Shaping a nanobody against acetylglutamate kinase

The target was a protein from Bacillota annotated as acetylglutamate kinase, possibly a single domain of it. Its site was a largely helical surface where hydrophobic side chains lay among polar and charged ones.

Target sequence: MYNSNYANENICYTYNQIQLINEFRKLWEQHIMWTRSFIISLVNDLGDLDPVTTRLLRNPTDFANSLRPFYGNEKAAKFEQLLKDHLLIASQLVTAAKKGDTQAVDSLRKKWYENADQIAMFLAQINPYWNQQTWQMMLYEHLKLVENEAVTRISGQYNENVSLFDSMEKQALAMADQMSYGIINQFYIQ

Starting nanobody: QVQLVESGGGPVEAGGSLRLSCAASGRTDGDYSMAWFRQAPGKEREFLSVLNGFLGRTSIADSVKGRFTMSRDPAKITVYLQMNGLKPEDTAVYYCAAYDVYGTLDDVKRGEYLDWGQGTQVTVSS

Modelled complex:
């Protein structure tokens, strides 16, 4: 058993619980890291844009593979699709922002937050430990940070762009912990 | 499912130009990528270009870069392949294909996971 001091308690985690926590932290970390790599390559027209895009688009599939043992094919596929849509809207938004198309940016941002609402609602429907309002707030923070990352990259504010990633990482790992803790509690992972 | 109809093929003299069209139906907007391939007699299908729906960008094969360009109309239901400086070795059946906007470029280049049109013949005379 692994020992941890969360919420001022001496909680022992099992090997299986730790493995699950590590898995979701990896998935959310990879999500934000490949999103950053994608934004850099897209904004700067780098030659690695195609393979970076391919790698980023694997992330929803990896999430689905990790959810499937708990929720089955249908629910895992639904989450995969919602997360793919999330990435597509992000790509369109960054492209519009790079072109200075403010009307497209405003329209795409609305669609992006609607997608976040759908993700939050879906997660709450499949796990009673995943509160819809909590997930909506976390996803809204994530979207705001990603948009700021794109804007600072486009405008050449590189110091702010780099320092922003610390905030993105902290926020993403909080989402990862919420996800794994909900699964541990719902399925009595021991 | 998307249905694809190519048009604009035919005979053309070497050095000439031709514009192929591919009209998509069954899906009207934004959720797919489109590609052009060709197949000369006795050869495997060759990737030529893709309009990547995820990126909103085109990618052109090195073999035709500088001579061929791909574009989409404002309604995004028709894609074009503009072919300039045509050579006899460009003689082939040209195919339009569609794929899931989330598909990879490598899968597309291998011709995997594609919905294909019927093809249109281009014949370049010397």
């Amino acid at each position: 058993m692994y020992n941890s001091n969360y919420a001022n308690e001496n909680i022992c985690y099992t090997y299986n619980q730790i493995q699950l926590i590590n898995e979701f932290r990896k998935l959310w970390e990879q999500h934000i890291m490949w999103t950053r790599s994608f934004i850099i390559s897209l904004v700067n027209d780098l030659g690695d844009l195609d393979p970076v895009t391919t790698r980023l688009l694997r992330n929803p599939t990896d999430f689905a593979n990790s959810l499937r043992p708990f929720y089955g094919n249908e629910k895992a596929a639904k989450f995969e699709q919602l997360l793919k849509d999330h990435l597509l809207i992000a790509s369109q938004l960054v492209t519009a922002a790079k072109k200075g198309d403010t009307q497209a940016v405003d329209s795409l941002r609305k669609k992006w937050y609607e997608n976040a609402d759908q993700i939050a609602m879906f997660l709450a429907q499949i796990n009673p430990y995943w509160n819809q309002q909590t997930w909506q707030m976390m996803l809204y923070e994530h979207l705001k940070l990603v948009e700021n990352e794109a804007v600072t990259r486009i405008s050449g504010q590189y110091n702010e762009n780099v320092s922003l990633f610390d905030s993105m990482e902290k926020q993403a790992l909080a989402m990862a912990d919420q996800m794994s803790y909900g699964i541990i509690n719902q399925f009595y992972i021991q | 499912q998307v249905q694809l109809v190519e048009s604009g093929g035919g005979p053309v003299e070497a050095g000439g130009s031709l514009r192929l069209s591919c009209a998509a139906s069954g899906r009207t907007d934004g959720d797919y990528s489109m590609a052009w391939f060709r197949q000369a007699p006795g050869k495997e299908r060759e990737f030529l270009s893709v309009l990547n729906g995820f990126l909103g960008r085109t990618s052109i094969a090195d073999s035709v870069k500088g001579r061929f360009t791909m574009s989409r109309d404002p309604a995004k239901i028709t894609v074009y392949l503009q072919m300039n400086g045509l050579k006899p070795e460009d003689t082939a059946v040209y195919y339009c294909a569609a794929y899931d906007v989330y598909g990879t470029l490598d899968d597309v280049k291998r011709g995997e996971y594609l919905d294909w049109g019927q093809g249109t013949q281009v014949t370049v005379s010397s």

All structures and binding outcomes here were computed, and none was tested experimentally. Numbering runs sequentially along each chain, without an antibody scheme. Each candidate was compared with the template, the best design up to that point. Residues belong to the nanobody unless marked as the target's.

The first candidate carried Tyr102→Glu in CDR3, where the tyrosine lay against target Lys84 and Leu88 and hydrogen-bonded to target Asp85. Predicted affinity stood far below the template's, and no reliable pose emerged. The swap probably removed useful ring packing while bringing a negative charge toward an aspartate.

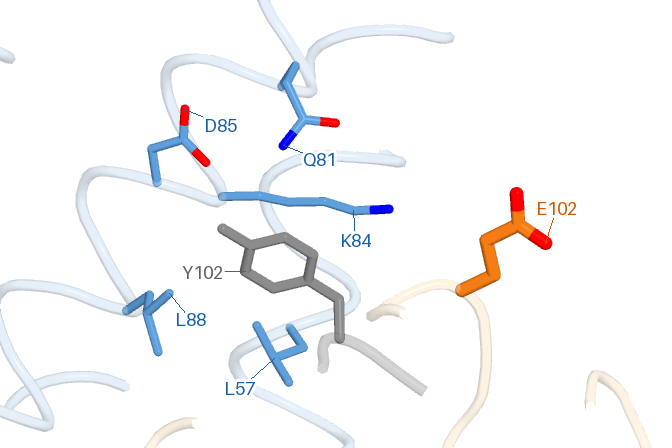
Tyr102→Glu is overlaid on the template's pose near target Lys84, Asp85 and Leu88, with the old side chain gray, the new one orange and target residues blue. These views use one predicted model apiece and draw its polar contacts as dashes; the text counts only contacts that most of the models share.

Next came Phe54→Tyr + Ser59→Tyr + Tyr102→Phe + Leu105→Gln. Phe54, in CDR2, nestled among target Phe38, Thr53, Leu57, Leu87, Leu88 and Ser91, its backbone hydrogen-bonded to that serine. Ser59 and Leu105 only grazed target Asp50. Modelled binding showed a large loss, with no dependable pose. Adding a hydroxyl at 54 or removing one at 102 could have hurt, but neither change was isolated.

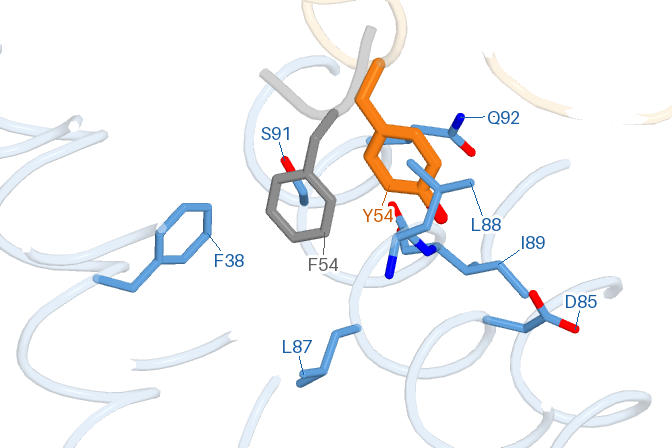
Phe54→Tyr is overlaid on the template's pose near target Phe38, Leu87 and Ser91.

Phe54→Tyr + Leu55→Tyr + Arg57→Lys + Tyr102→Ser altered both aromatics and more of CDR2. Leu55 had touched target Phe38 and Leu49, while Arg57 had formed a salt bridge with target Asp45 and a hydrogen bond to the target's Leu42 backbone. Affinity was estimated to be far lower than the template's. The pose was uncertain, and no one swap could be blamed.

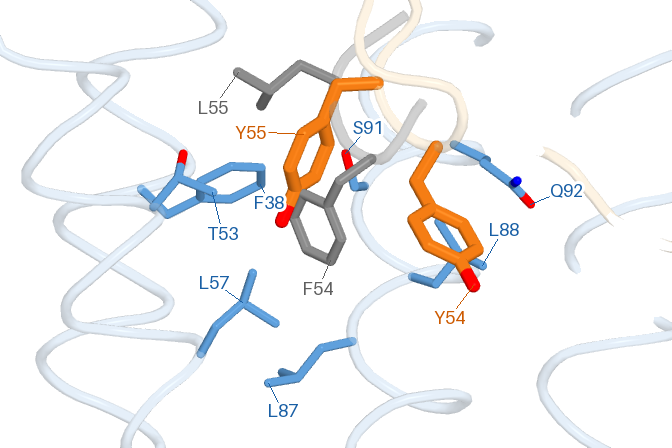
Phe54→Tyr + Leu55→Tyr is overlaid on the template's pose near target Phe38, Thr53 and Leu57.

Tyr102→Val replaced the ring beside target Lys84 and Leu88 with a small hydrophobic group. Computed affinity fell far below the template's, and the nanobody could not be placed reliably. Since valine is uncharged, the position seemed to need tyrosine's reach, its hydrogen bond, or both.

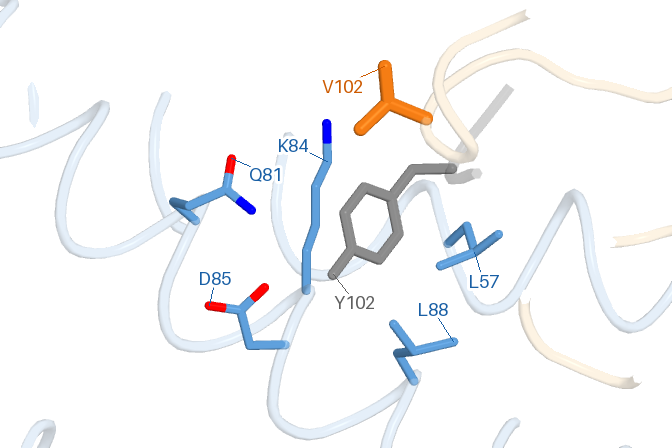
Tyr102→Val is overlaid on the template's pose near target Lys84, Asp85 and Leu88.

Leu55→Thr shortened the CDR2 side chain resting on target Phe38 and Leu49. The predicted result was a gain in binding, and this candidate became the template. Thr55 kept target Leu49 and exchanged target Phe38 for Thr53. Nearby, Arg57 gained packing against target Asp45 and a hydrogen bond to the target's Leu46 backbone, and no longer sat near the like charge of target Lys98. The smaller residue may have let the loop settle more favorably.

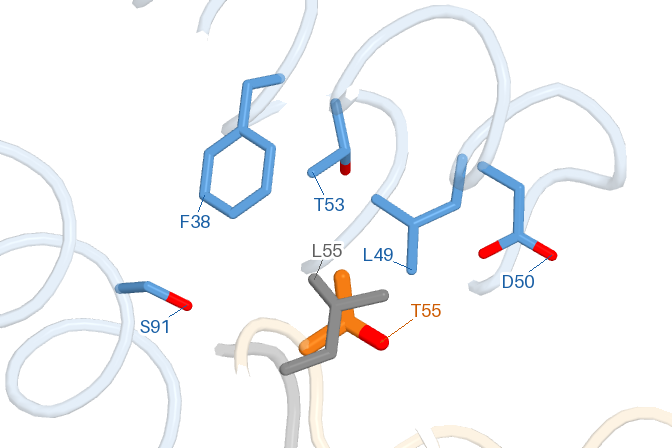
Leu55→Thr is shown with target Phe38, Leu49 and Thr53.

On this template came Arg57→Pro + Tyr102→Ser + Thr104→Ser + Leu105→Phe. Besides the arginine and tyrosine, it changed CDR3 residues that leaned on target Thr54 and Asp50. Estimated affinity was much lower, with no trustworthy pose. Losing a salt bridge and a ring together was a plausible cause, and proline may also have strained CDR2.

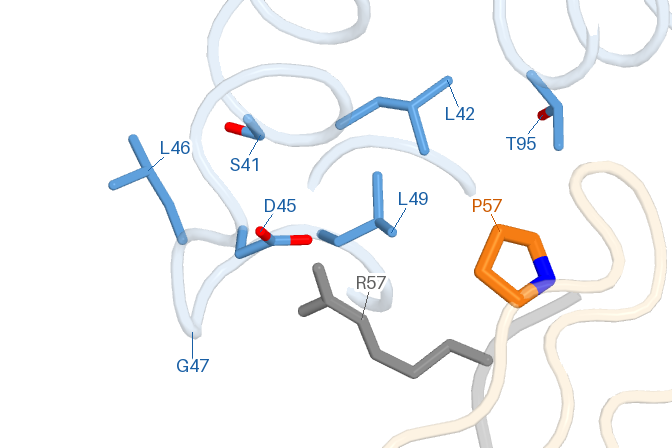
Arg57→Pro is shown with target Asp45, Leu46 and Leu49.

Arg57→Tyr + Val101→Glu + Tyr102→Leu + Leu105→Ile changed residues touching target Asp45, Leu88, Asp85 and Asp50, respectively. Predicted affinity stood far beneath the template's, and the pose was unresolved. Placing a charge beside target Leu88 may have compounded the loss of the arginine and tyrosine.

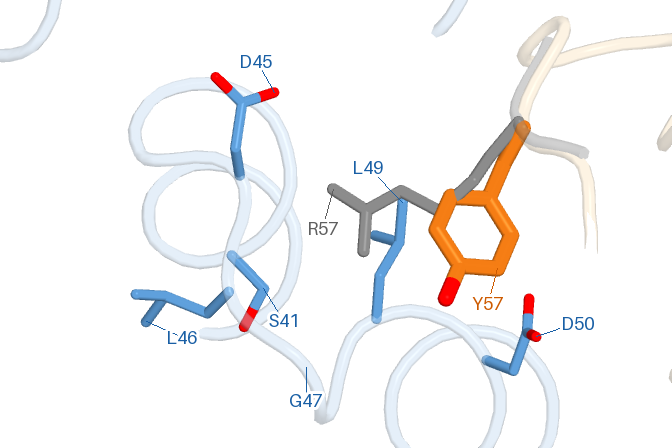
Arg57→Tyr is overlaid on the template's pose near target Asp45, Leu46 and Leu49.

Phe54→Thr changed only the residue seated among target Phe38, Leu57, Leu87 and Leu88. Modelled binding suffered a large loss, and no convincing pose remained. Threonine was probably too small and polar to fill this hydrophobic patch.

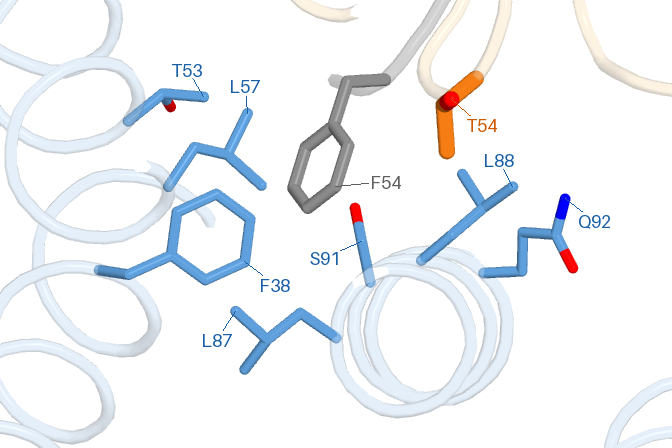
Phe54→Thr is overlaid on the template's pose near target Phe38, Leu57, Leu87 and Leu88.

Gly53→Val + Phe54→Leu + Arg57→Lys + Thr104→Val involved the same patch, the salt bridge to target Asp45, the contact with target Thr54, and a glycine that brushed target Leu88. Affinity was estimated to be far lower, without a settled pose. Keeping hydrophobicity at 54 and charge at 57 was not enough in this combination, perhaps because shape mattered too.

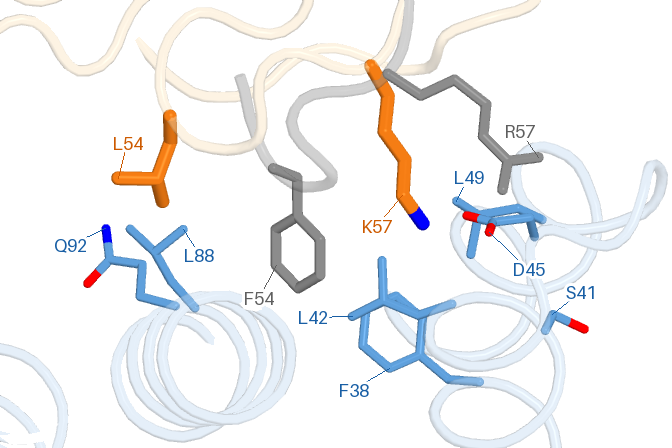
Phe54→Leu + Arg57→Lys is overlaid on the template's pose near target Phe38, Asp45 and Leu88.

Asp31→Lys reversed the charge of a CDR1 residue that had no lasting target contact. Predicted affinity rose above the template's, and the swap was carried forward. Lys31 formed a salt bridge with target Asp85 and lay against target Leu88, although Thr104 and Leu105 lost their packing. Offering an acidic neighbor a positive partner likely outweighed those losses.

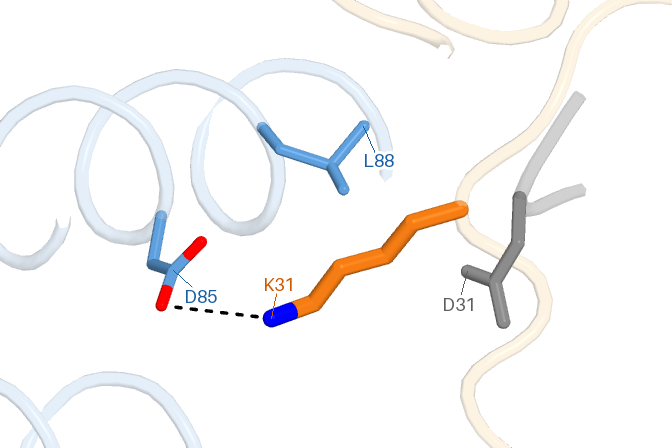
Asp31→Lys is shown with target Asp85 and Leu88.

Ser59→Arg lengthened a CDR2 residue that lacked a stable partner in this template. The computed result was approximate parity in binding, so the template stayed. Arg59 did form a salt bridge with target Asp50, but the cost of desolvating and ordering the pair may have offset its attraction.

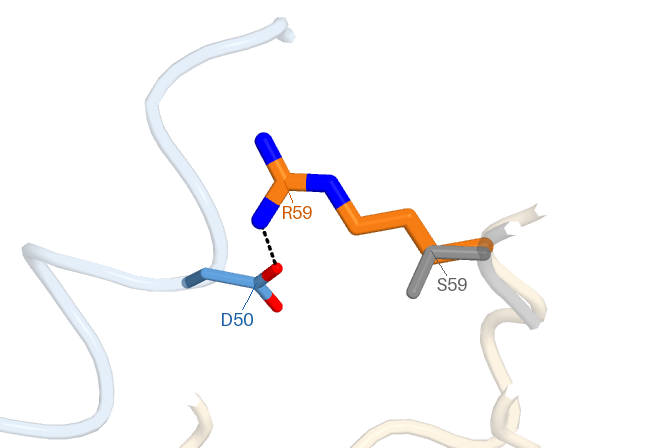
Ser59→Arg is shown with target Asp50.

That swap returned in Thr58→Ile + Ser59→Arg + Thr104→Asp + Asp106→Glu. Thr104 had skimmed target Thr54, and the other three had made no persistent contact. Affinity was estimated to be higher, and all four swaps entered the template. Arg59 again paired with target Asp50, Asp104 only grazed target Thr54, and Ile58 and Glu106 found no steady partner. Leu105 regained its contact with target Asp50, while Arg57 lost packing against target Asp45 and Leu49 but kept its salt bridge. Because Arg59 alone had made little difference, the gain apparently needed at least one companion swap, though the contacts did not reveal which.

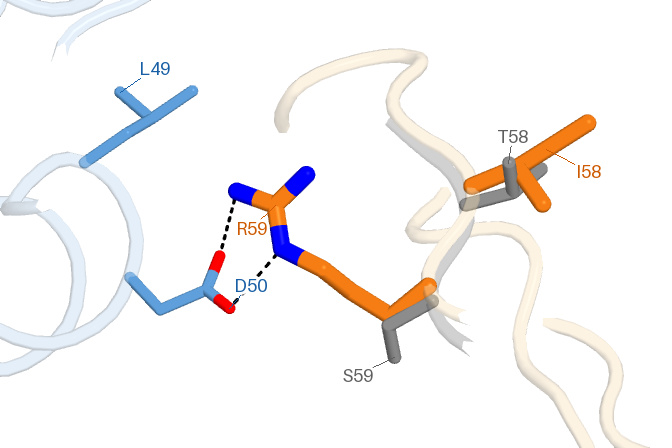
Ser59→Arg + Thr58→Ile is shown with target Leu49 and Asp50.

Gly103→Asn added a side chain at a CDR3 position with no regular target contact. Predicted affinity stood about level with the template's, and the swap was dropped. Asn103 found no partner, and although neighboring Asp104 gained packing and a hydrogen bond with target Thr54, these brought no evident benefit.

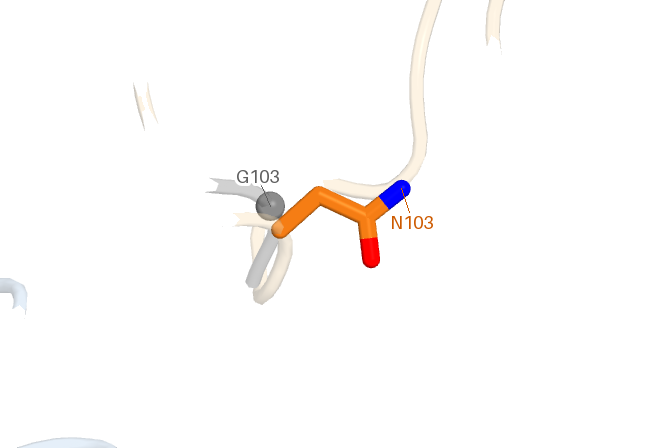
Gly103→Asn is shown with no target residue close enough to draw.

Met34→Leu altered a CDR1 residue outside the interface. Modelled binding was roughly at parity, leaving the template unchanged. Leucine made no stable target contact either, and presumably served as a similar hydrophobic filler.

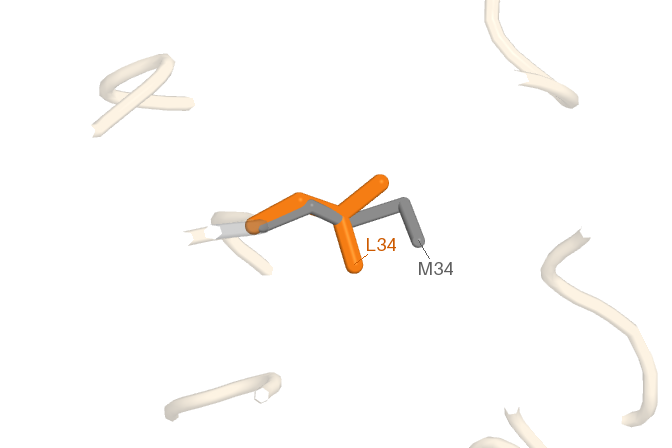
Met34→Leu is shown with no target residue in drawing range.

Tyr102→Glu was then repeated on the current template, where the tyrosine still met target Lys84, Asp85 and Leu88. Estimated affinity was far lower, again with no reliable pose. The salt bridges acquired in the meantime apparently could not compensate.

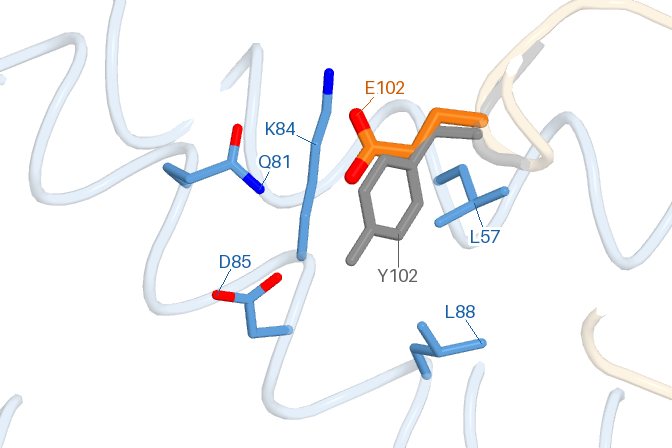
Tyr102→Glu is overlaid on the updated template's pose near target Lys84, Asp85 and Leu88.

Thr55→Leu + Arg59→Ser + Asp104→Gly + Leu105→Ala restored two starting residues and trimmed two others. Thr55 had touched target Leu49 and Thr53, Arg59 and Leu105 had engaged target Asp50, and Asp104 had brushed target Thr54. Predicted affinity stood far below the template's, although a pose persisted. Leu55 returned to target Phe38 and Leu49, the salt bridge at 59 vanished, and Gly104 and Ala105 made only glancing contacts. Undoing the favorable threonine while loosening the hold on target Asp50 probably contributed, in unknown proportions.

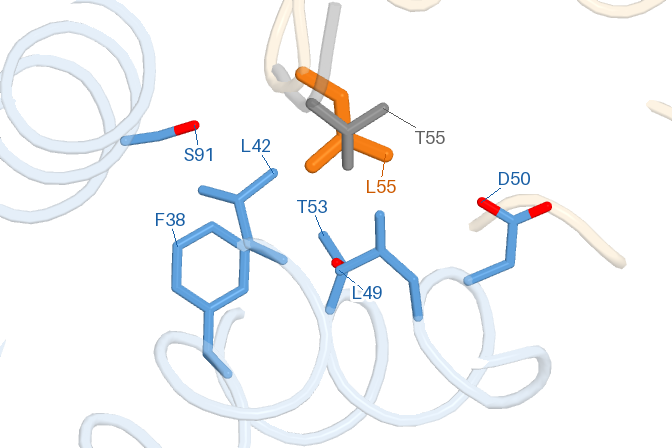
Thr55→Leu is shown with target Phe38, Leu49 and Thr53.

Phe54→Trp + Arg57→Ser + Tyr102→Asn + Asp104→Phe replaced the residues facing the target's hydrophobic patch, Asp45, Asp85 and Thr54, respectively. Computed binding showed a large loss, and no credible pose was found. Tryptophan may have been too bulky, but removing the tyrosine or arginine could equally have explained the result.

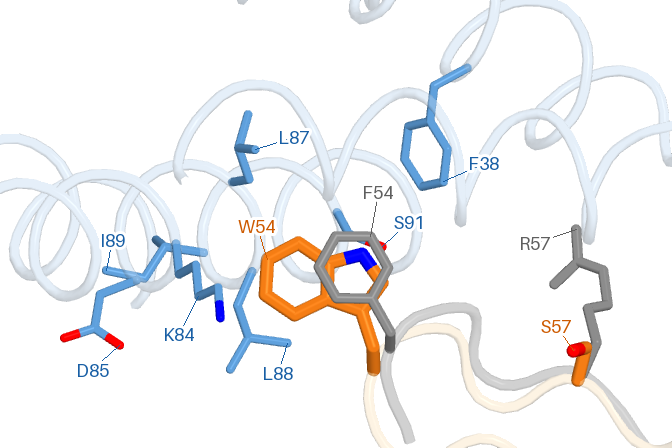
Phe54→Trp + Arg57→Ser is overlaid on the template's pose near target Phe38, Leu87 and Leu88.

The best design overall was the twelfth candidate, which differed from the start by Asp31→Lys + Leu55→Thr + Thr58→Ile + Ser59→Arg + Thr104→Asp + Asp106→Glu. It was predicted to bind far better than the starting nanobody, and its interface was modelled with confidence.

Final nanobody: QVQLVESGGGPVEAGGSLRLSCAASGRTDGKYSMAWFRQAPGKEREFLSVLNGFTGRIRIADSVKGRFTMSRDPAKITVYLQMNGLKPEDTAVYYCAAYDVYGDLEDVKRGEYLDWGQGTQVTVSS

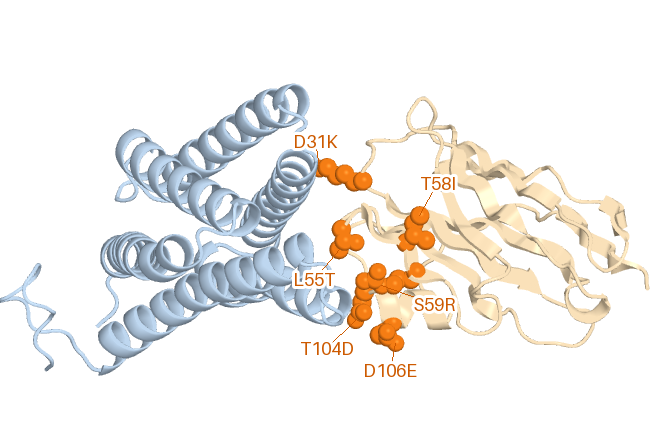
The final complex is shown with the target pale blue, the nanobody pale orange and side chains that differ from the start as orange spheres.

For this target, the predictions favored two aromatic anchors: phenylalanine at 54 in the hydrophobic patch around target Phe38, Leu57, Leu87 and Leu88, and tyrosine at 102, lying against target Lys84 and Leu88 while hydrogen-bonding to target Asp85. Around them, single swaps supported threonine over leucine at 55 and lysine over aspartate at 31. Arg57 and Arg59 paired with target Asp45 and Asp50, and Val101 and Leu105 added packing, but the evidence for these was weaker, since Arg59 alone was neutral and the others were changed only in combinations.

The predictions argued most strongly against disturbing the anchors. Every candidate that replaced either one fared far worse, although only threonine at 54 and glutamate or valine at 102 were examined alone. The favored course was to keep both rings, adjust the fit beside them, and offer positive side chains to the target's surrounding aspartates.